A phenylalanine at the end of a proline-rich, mostly hydrophobic loop was the landmark of this site, which also took in the neighbouring strands and a pair of tyrosines. The target was a phage protein from Tegunavirus, and the binder was a nanobody (VHH). Every structure and binding effect here came from computational prediction, and nothing was measured.

Target sequence: MKFRIGHTVEVVGSHNPNSGKTGVIISLPGVLPEPFNKTHAIVSINDYQYSVKLTDLKRVRIEPAFAVQDEVVVNTYTHPMNGATGVVVQKWHSGGRSQYLVVDGNYGIFNEDELSSK

Starting nanobody: EVQLVESGGGLVQPGGSLRLSCTTSTSIFRFVAMGWYRQAPGKQRELVASILILGETAYADSMKGRFTISRDNARNTVFLEMNNLTTEDTAVYYCNARRVAGGGTAVDYWGQGTQVTVSS

Predicted complex (target, then binder):
Amino acid sequence: MKFRIGHTVEVVGSHNPNSGKTGVIISLPGVLPEPFNKTHAIVSINDYQYSVKLTDLKRVRIEPAFAVQDEVVVNTYTHPMNGATGVVVQKWHSGGRSQYLVVDGNYGIFNEDELSSK
Amino acid sequence: EVQLVESGGGLVQPGGSLRLSCTTSTSIFRFVAMGWYRQAPGKQRELVASILILGETAYADSMKGRFTISRDNARNTVFLEMNNLTTEDTAVYYCNARRVAGGGTAVDYWGQGTQVTVSS
Repeated sequence: MKFRIGHTVEVVGSHNPNSGKTGVIISLPGVLPEPFNKTHAIVSINDYQYSVKLTDLKRVRIEPAFAVQDEVVVNTYTHPMNGATGVVVQKWHSGGRSQYLVVDGNYGIFNEDELSSK
Repeated sequence: EVQLVESGGGLVQPGGSLRLSCTTSTSIFRFVAMGWYRQAPGKQRELVASILILGETAYADSMKGRFTISRDNARNTVFLEMNNLTTEDTAVYYCNARRVAGGGTAVDYWGQGTQVTVSS
């Protein structure tokens, strides 16, 4: 699995004191002295910098809350569809979040937090 | 300002032992790694030992088994215990502390060095 600066990761590995915690990669391997420079990334957890083996990291996957053909309620006060029930007709992942095209005679693009289940 | 102060160097006979200390002016938990380097006359500075924020250690091959890096977290101090010294260990020993700055780049802090001389 390929990691990049800015990825949200979970520390795994039962021997790591931070196991189970999540953080953000702030450096890829290369910043530490040998031999750690080949195997360790730097992860920011609660504003502290930790050196963590890549093998002790997994990416946090964001599961979309809604699927195509789900019926949803729009909860966006500034949008003409606010309060309407629509159908998800497309979804995609952009900028680290799920977005949805919702149709109910009209249409709109909404973030996940702007929708609820019918 | 981060400051590193080494101590414990000196003159010792071959086969002898020394313990170097490096105390930081700030918490050692501000650094992703600390370590010891050395530079003999006419040679380039070389890594001797390193210790990561969570306690993992590594040693240059020629020092393995003779040198031990350790730390006292409460006193913000890193140690290098050197045993069975030979004249080839004569050098200035430097403490290093490293953190990561914006963009993922290393920032190093160095001590002034402490002289170790192994001579009959």

Numbering runs sequentially along each chain and follows no antibody scheme. In the starting model, the nanobody's CDR2 lay against target F36, H40 and Y50, its CDR1 met target L32, P33 and I42, and its CDR3 reached across to target I26 and V31. Each step was built on the current lead, meaning the best design up to that point.

Step 1 was V32L/G104L. Binder V32 in CDR1 sat against target L32, I42 and Q49, while G104 in CDR3 hydrogen bonded through its backbone to target S27. With these mutations, the binder was predicted to bind far less tightly. It could not be placed reliably on the target, so there were no new contacts to read. Both mutations added bulk close to the target, which made crowding plausible at either position.

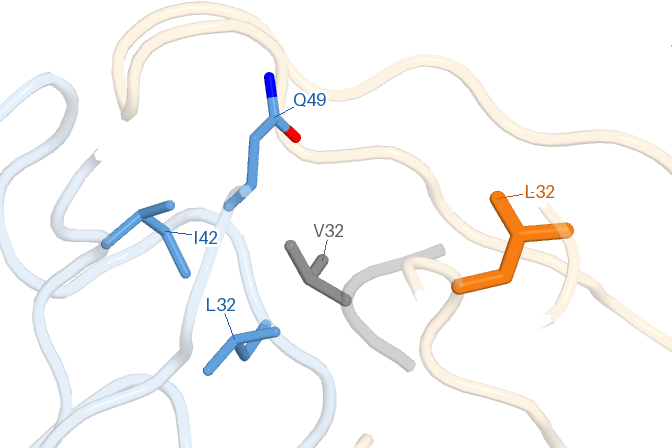
V32L with the variant laid onto the earlier design's pose, showing the old side chain in gray, the new one in orange and target L32, I42 and Q49 in blue. Each close-up shows one of several predicted models, with close polar atoms joined by dashes; the description keeps to bonds found in a majority of the models.

Step 2, I53S/E56L, changed CDR2. Binder I53 leaned on target Y50, and E56 lay against target F36 while hydrogen bonding to target H40. With the pair introduced, predicted affinity fell, and the binding geometry became uncertain. Serine offers little surface to an aromatic ring, and leucine lacks glutamate's polar tip, so either could have contributed.

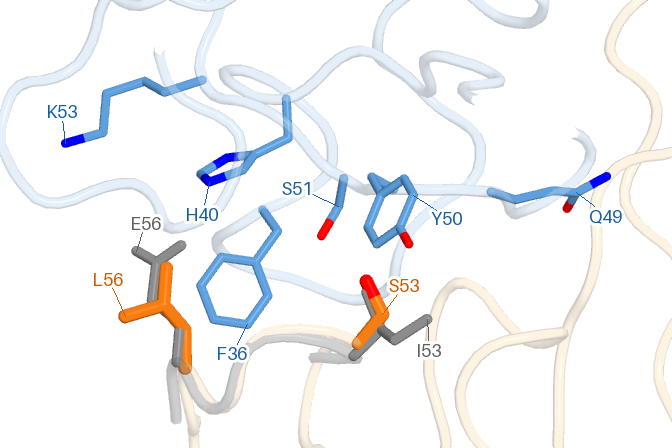
I53S/E56L beside target F36, H40, Y50 and their neighbours.

Step 3 was F29Y/L52F. Binder F29 only grazed target Y48, whereas L52 nestled among target L32, F36 and H40. The modelled binder held the target far less firmly, and no dependable arrangement emerged. A rigid ring may have been too large for the space at position 52, although its effect was not separated from that of F29Y.

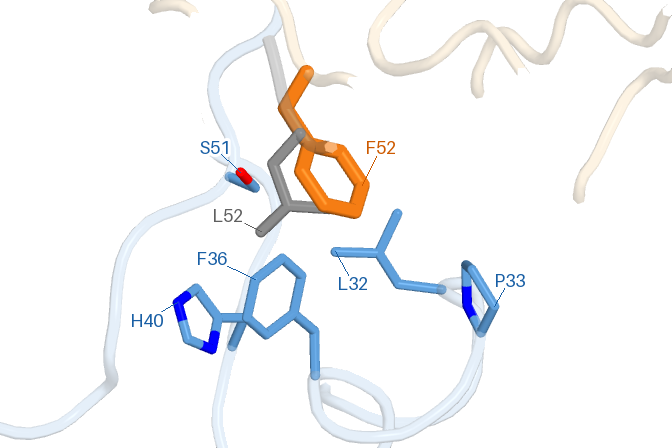
L52F with target L32, P33, F36, H40 and S51.

Step 4 took E56L alone, replacing the glutamate that touched target F36 and bonded to target H40. In the prediction, the binder appeared to bind far less tightly, again with no trustworthy placement. This mutation was therefore enough to do harm, perhaps because a charged tip suited this spot better than a branched hydrocarbon. It also meant that the loss in step 2 could not be pinned on I53S. Why that pair fared less badly was unclear.

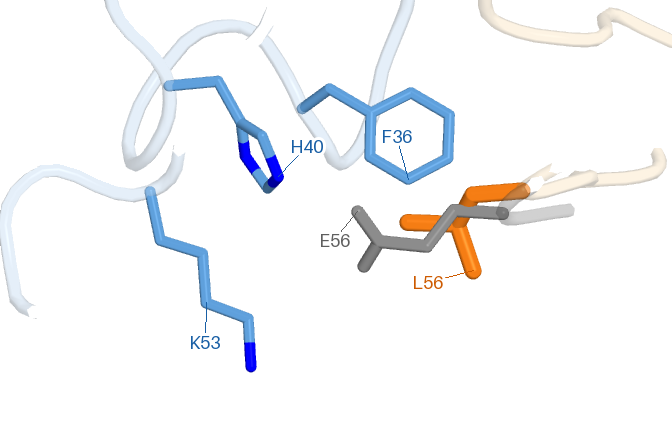
E56L near target F36, H40 and K53.

Step 5 was L52H/L54I. Binder L52 contacted target L32, F36 and H40, and L54 rested on target P17 and Y50. Computed affinity fell sharply, and the complex was too uncertain to interpret. Histidine put a polar ring into largely hydrophobic surroundings, while isoleucine moved a branch closer to the backbone. Either might have spoiled the fit of CDR2.

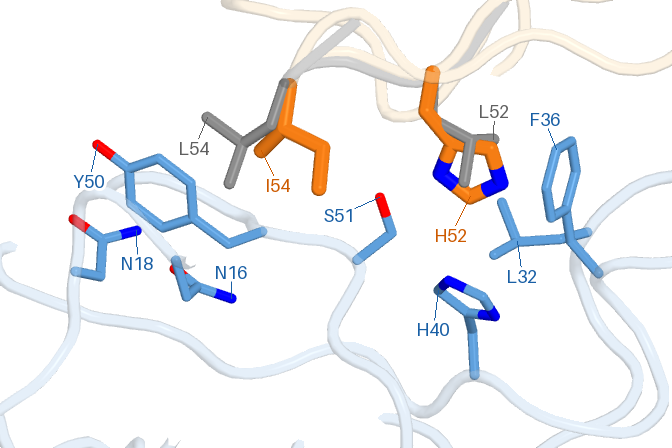
L52H/L54I laid onto the earlier design's pose, with target residues including L32, F36, H40 and Y50.

Step 6 was V100L in CDR3. The valine covered target I26, V31 and I42, and its backbone bonded to target Q49. With leucine, the binder was predicted to hold the target about as firmly, so the starting design remained the current lead. L100 kept the hydrophobic contacts and added packing against target S27 and Q49, but the backbone bonds from binder positions 100 and 104 disappeared. Binder V32 traded its contact with target Q49 for a backbone bond to target S51, which binder L52 now also touched. The gains and losses seemed to cancel.

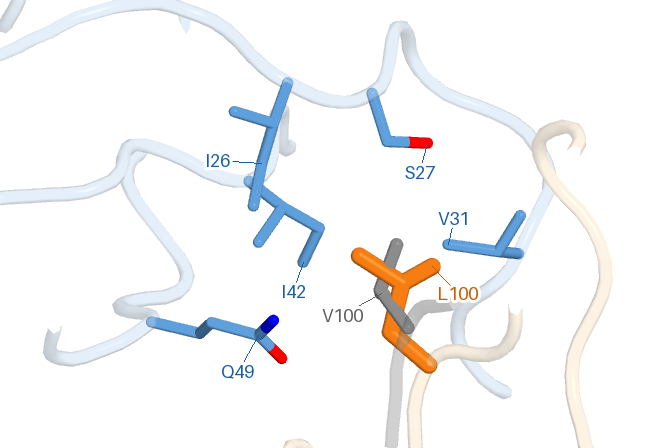
V100L among target I26, S27, V31, I42 and Q49.

Step 7 was F29R, at the CDR1 position that only brushed target Y48. The binder was predicted to bind more tightly, and this variant became the current lead. R29 now lay properly against the tyrosine. Arginine's long, flexible chain and flat guanidinium group pair well with aromatic rings, and its extra reach probably helped.

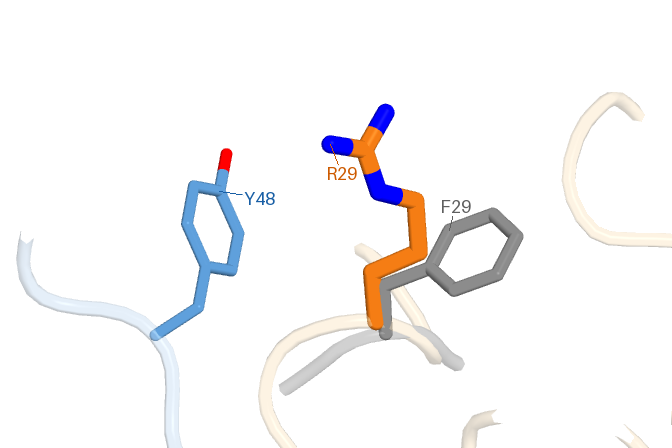
F29R next to target Y48.

Step 8 added L52T/V100I. In the current lead, binder L52 touched target L32 and F36, while V100 touched target I26, S27 and I42 and made its backbone bond to target Q49. Predicted affinity rose, and both mutations were carried forward. I100 kept that bond and packed against target I26, V31, I42 and Q49, whereas T52 only skimmed target L32 and S51.

Elsewhere, binder L47 gained contact with target P33, and binder I53 with target Y48. Binder A58 left target P35, and the hydrogen bonds from binder E56 to target H40 and binder G104 to target S27 were lost, so a missing H40 bond alone was unlikely to explain step 4. Isoleucine may have filled its patch better, or the smaller threonine may have let CDR2 settle, but neither was tested alone.

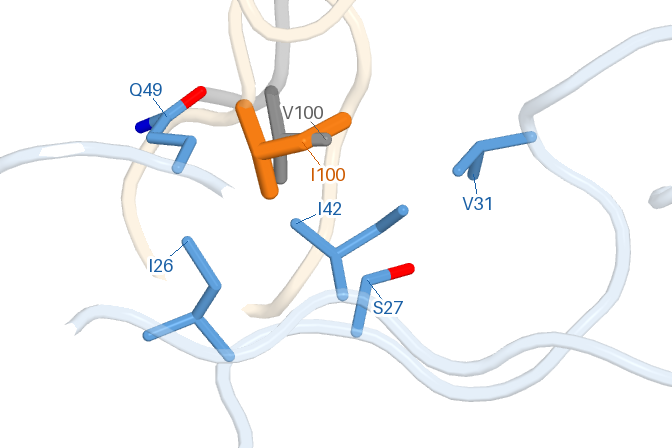
V100I against target I26, S27, V31, I42 and Q49.

Step 9 was I100F/G104V. Binder I100 occupied the patch formed by target I26, V31, I42 and Q49, and G104 made only glancing contact with target I5, I26, S27 and V31. The modelled binder held the target much less firmly and had no well-defined position on it. A ring may have overfilled a patch that accepted aliphatic side chains, or a branched residue at 104 may have distorted CDR3.

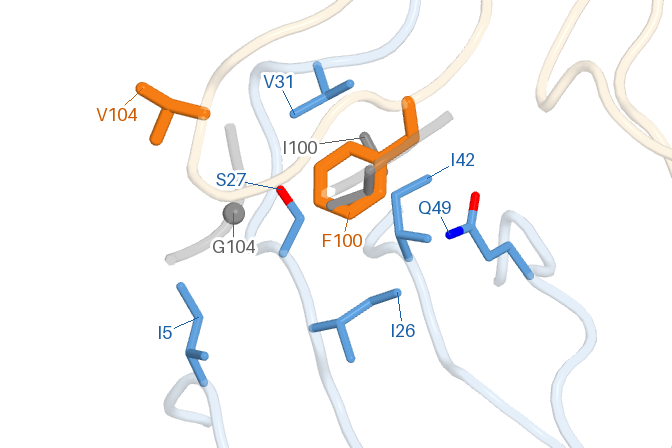
I100F/G104V with target I5, I26, S27, V31, I42 and Q49.

Step 10 was R29K/R99K. In the current lead, binder R29 both packed against and hydrogen bonded to target Y48, while R99 scarcely reached target Q49. The binder was expected to bind about as tightly, so the arginines stayed. K29 kept the packing without the hydrogen bond, and K99 remained peripheral. This suggested that a long, positively charged side chain along the tyrosine mattered more than that particular bond.

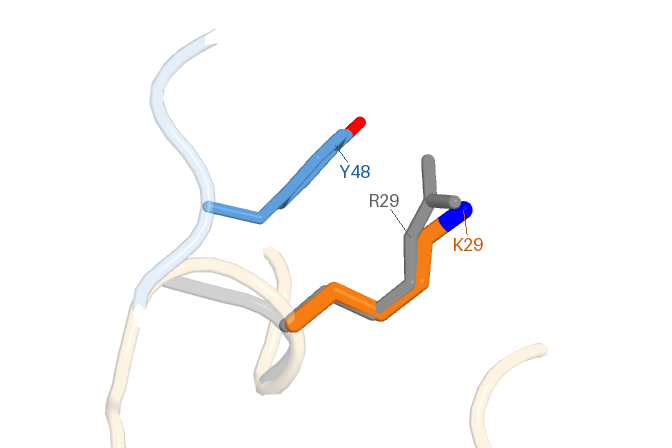
R29K beside target Y48.

Step 11 was A33I/I53L. Binder A33 made only faint contact with target L32, and I53 rested on target Y48 and Y50. With both introduced, computed affinity rose, giving a new current lead. Binder I33 reached target L32, P33 and F36, while L53 kept both tyrosines. Binder V32 also gained target Y50 and S51, and T52 gained target F36, although binder S50 lost target P33. Filling the space beside the hydrophobic loop seemed the likeliest explanation, but I53L could have shared in the gain.

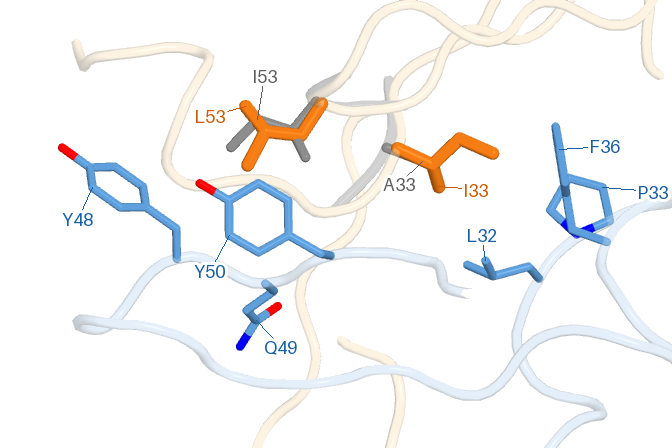
A33I/I53L with target L32, P33, F36, Y48, Q49 and Y50.

Step 12 was R30K, at a CDR1 residue that just grazed target Q49. The binder was predicted to hold the target about as firmly, and the mutation was not kept. Lysine made the same marginal contact, as might be expected of a swap that preserved charge at the rim of the interface.

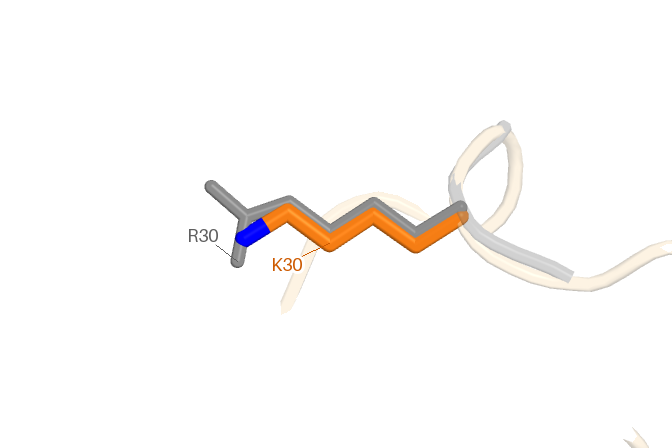
R30K, with no target residue close enough to be drawn.

Step 13 was V32L/L54V. By now binder V32 was surrounded by target L32, I42, Q49, Y50 and S51, and L54 lay on target P17 and Y50. In the model, the binder appeared to bind far less tightly. The new leucine at 32 lost target Y50 and S51, while V54 kept the same partners as before. Together with step 1, this suggested that leucine fitted poorly in a space suited to valine. However, V32L was never tried alone, and shortening residue 54 could also have cost something.

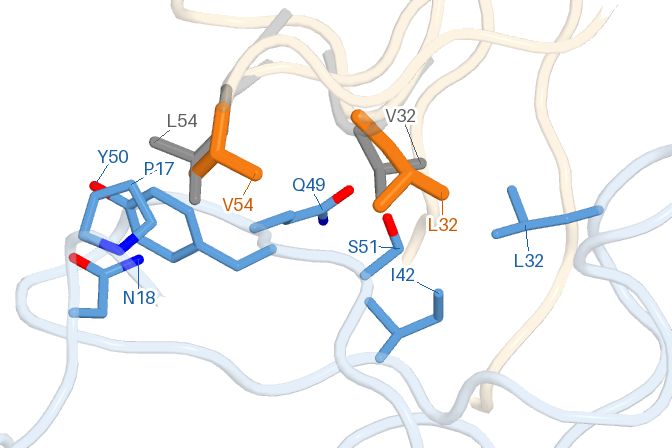
V32L/L54V among target P17, L32, I42, Q49, Y50 and S51.

Step 14 was I100V/G103P. Binder I100 contacted target I26, V31, I42 and Q49, and G103 lay just within reach of target I5. Predicted affinity held steady, leaving the current lead in place. V100 retained target I26, I42 and the backbone bond to Q49 but lost its other packing. P103 settled against target I5, and binder G104 gained a backbone-to-backbone bond with target I26. These additions may have offset the smaller side chain at 100.

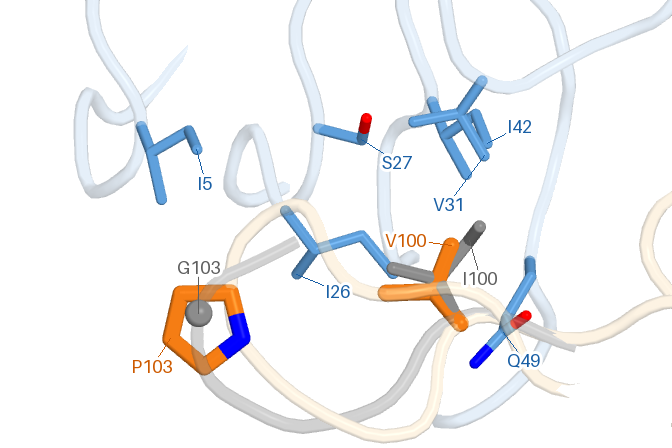
I100V/G103P near target I5, I26, S27, V31, I42 and Q49.

Step 15 was G104S, replacing the glycine that lightly brushed target I5, I26, S27 and V31. The modelled binder held the target about as firmly, so glycine stayed. S104 hydrogen bonded to the backbone of target I26 and touched target S27, while binder I100 lost its packing against target Q49. A small polar residue apparently fitted, but a new hydrogen bond often gains little when it replaces one to water.

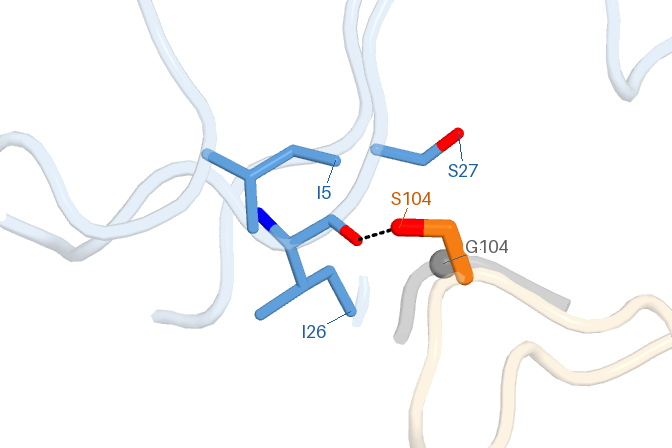
G104S beside target I5, I26 and S27.

Step 16 was I33F/R98P. Binder I33 sat against target L32, P33 and F36, and R98 hydrogen bonded to the backbone of target V31. The binder was predicted to bind far less tightly, with no reliable bound geometry. Phenylalanine may have been too bulky beside the loop, while proline could not supply arginine's bond and may have bent the base of CDR3. The two effects could not be separated.

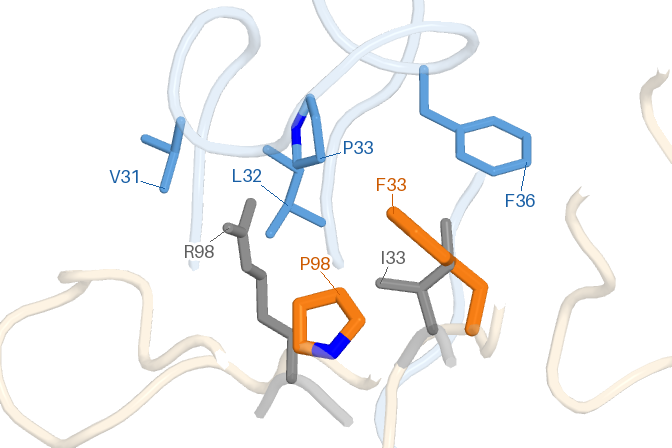
I33F/R98P with target V31, L32, P33 and F36.

The best design overall was the lead from step 11, carrying F29R/A33I/L52T/I53L/V100I. Its predicted binding was far better than that of the starting nanobody, although confidence in the modelled interface was only moderate.

Final nanobody: EVQLVESGGGLVQPGGSLRLSCTTSTSIRRFVIMGWYRQAPGKQRELVASITLLGETAYADSMKGRFTISRDNARNTVFLEMNNLTTEDTAVYYCNARRIAGGGTAVDYWGQGTQVTVSS

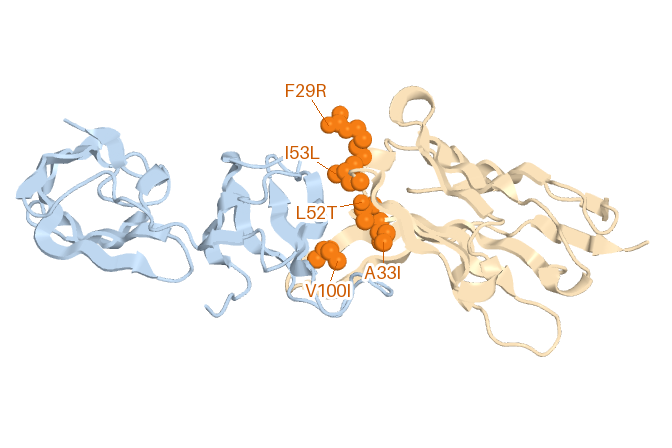
The whole final complex, with the target in pale blue, the binder in pale orange and the side chains that differ from the start as orange spheres.

For this target, the predictions favored a core of closely sized aliphatic side chains. On the binder, that meant V32 against target L32, I42 and the strand from Q49 to S51, I33 against target L32, P33 and F36, and I100 on the patch around target I26, where valine and leucine were also tolerated. Binder L53 and L54 covered the target's tyrosines and P17, with a compact threonine alongside at 52. Binder L47 and A58 completed the packing on the proline-rich loop.

Around that core, the predictions favored arginine or lysine at binder position 29 along target Y48, and glutamate at 56 beside target F36. Binder R98 supplied a bond to the target backbone, and position 104 accepted glycine or serine. The clearest mutation to avoid was E56L, which lowered predicted binding on its own. Rings at binder positions 33, 52 or 100, leucine at 32, valine or isoleucine at 54, proline at 98 and leucine or valine at 104 all accompanied large predicted losses, and serine at 53 accompanied a smaller one. Those were tried only in pairs, so each remained a suspect without being an established cause.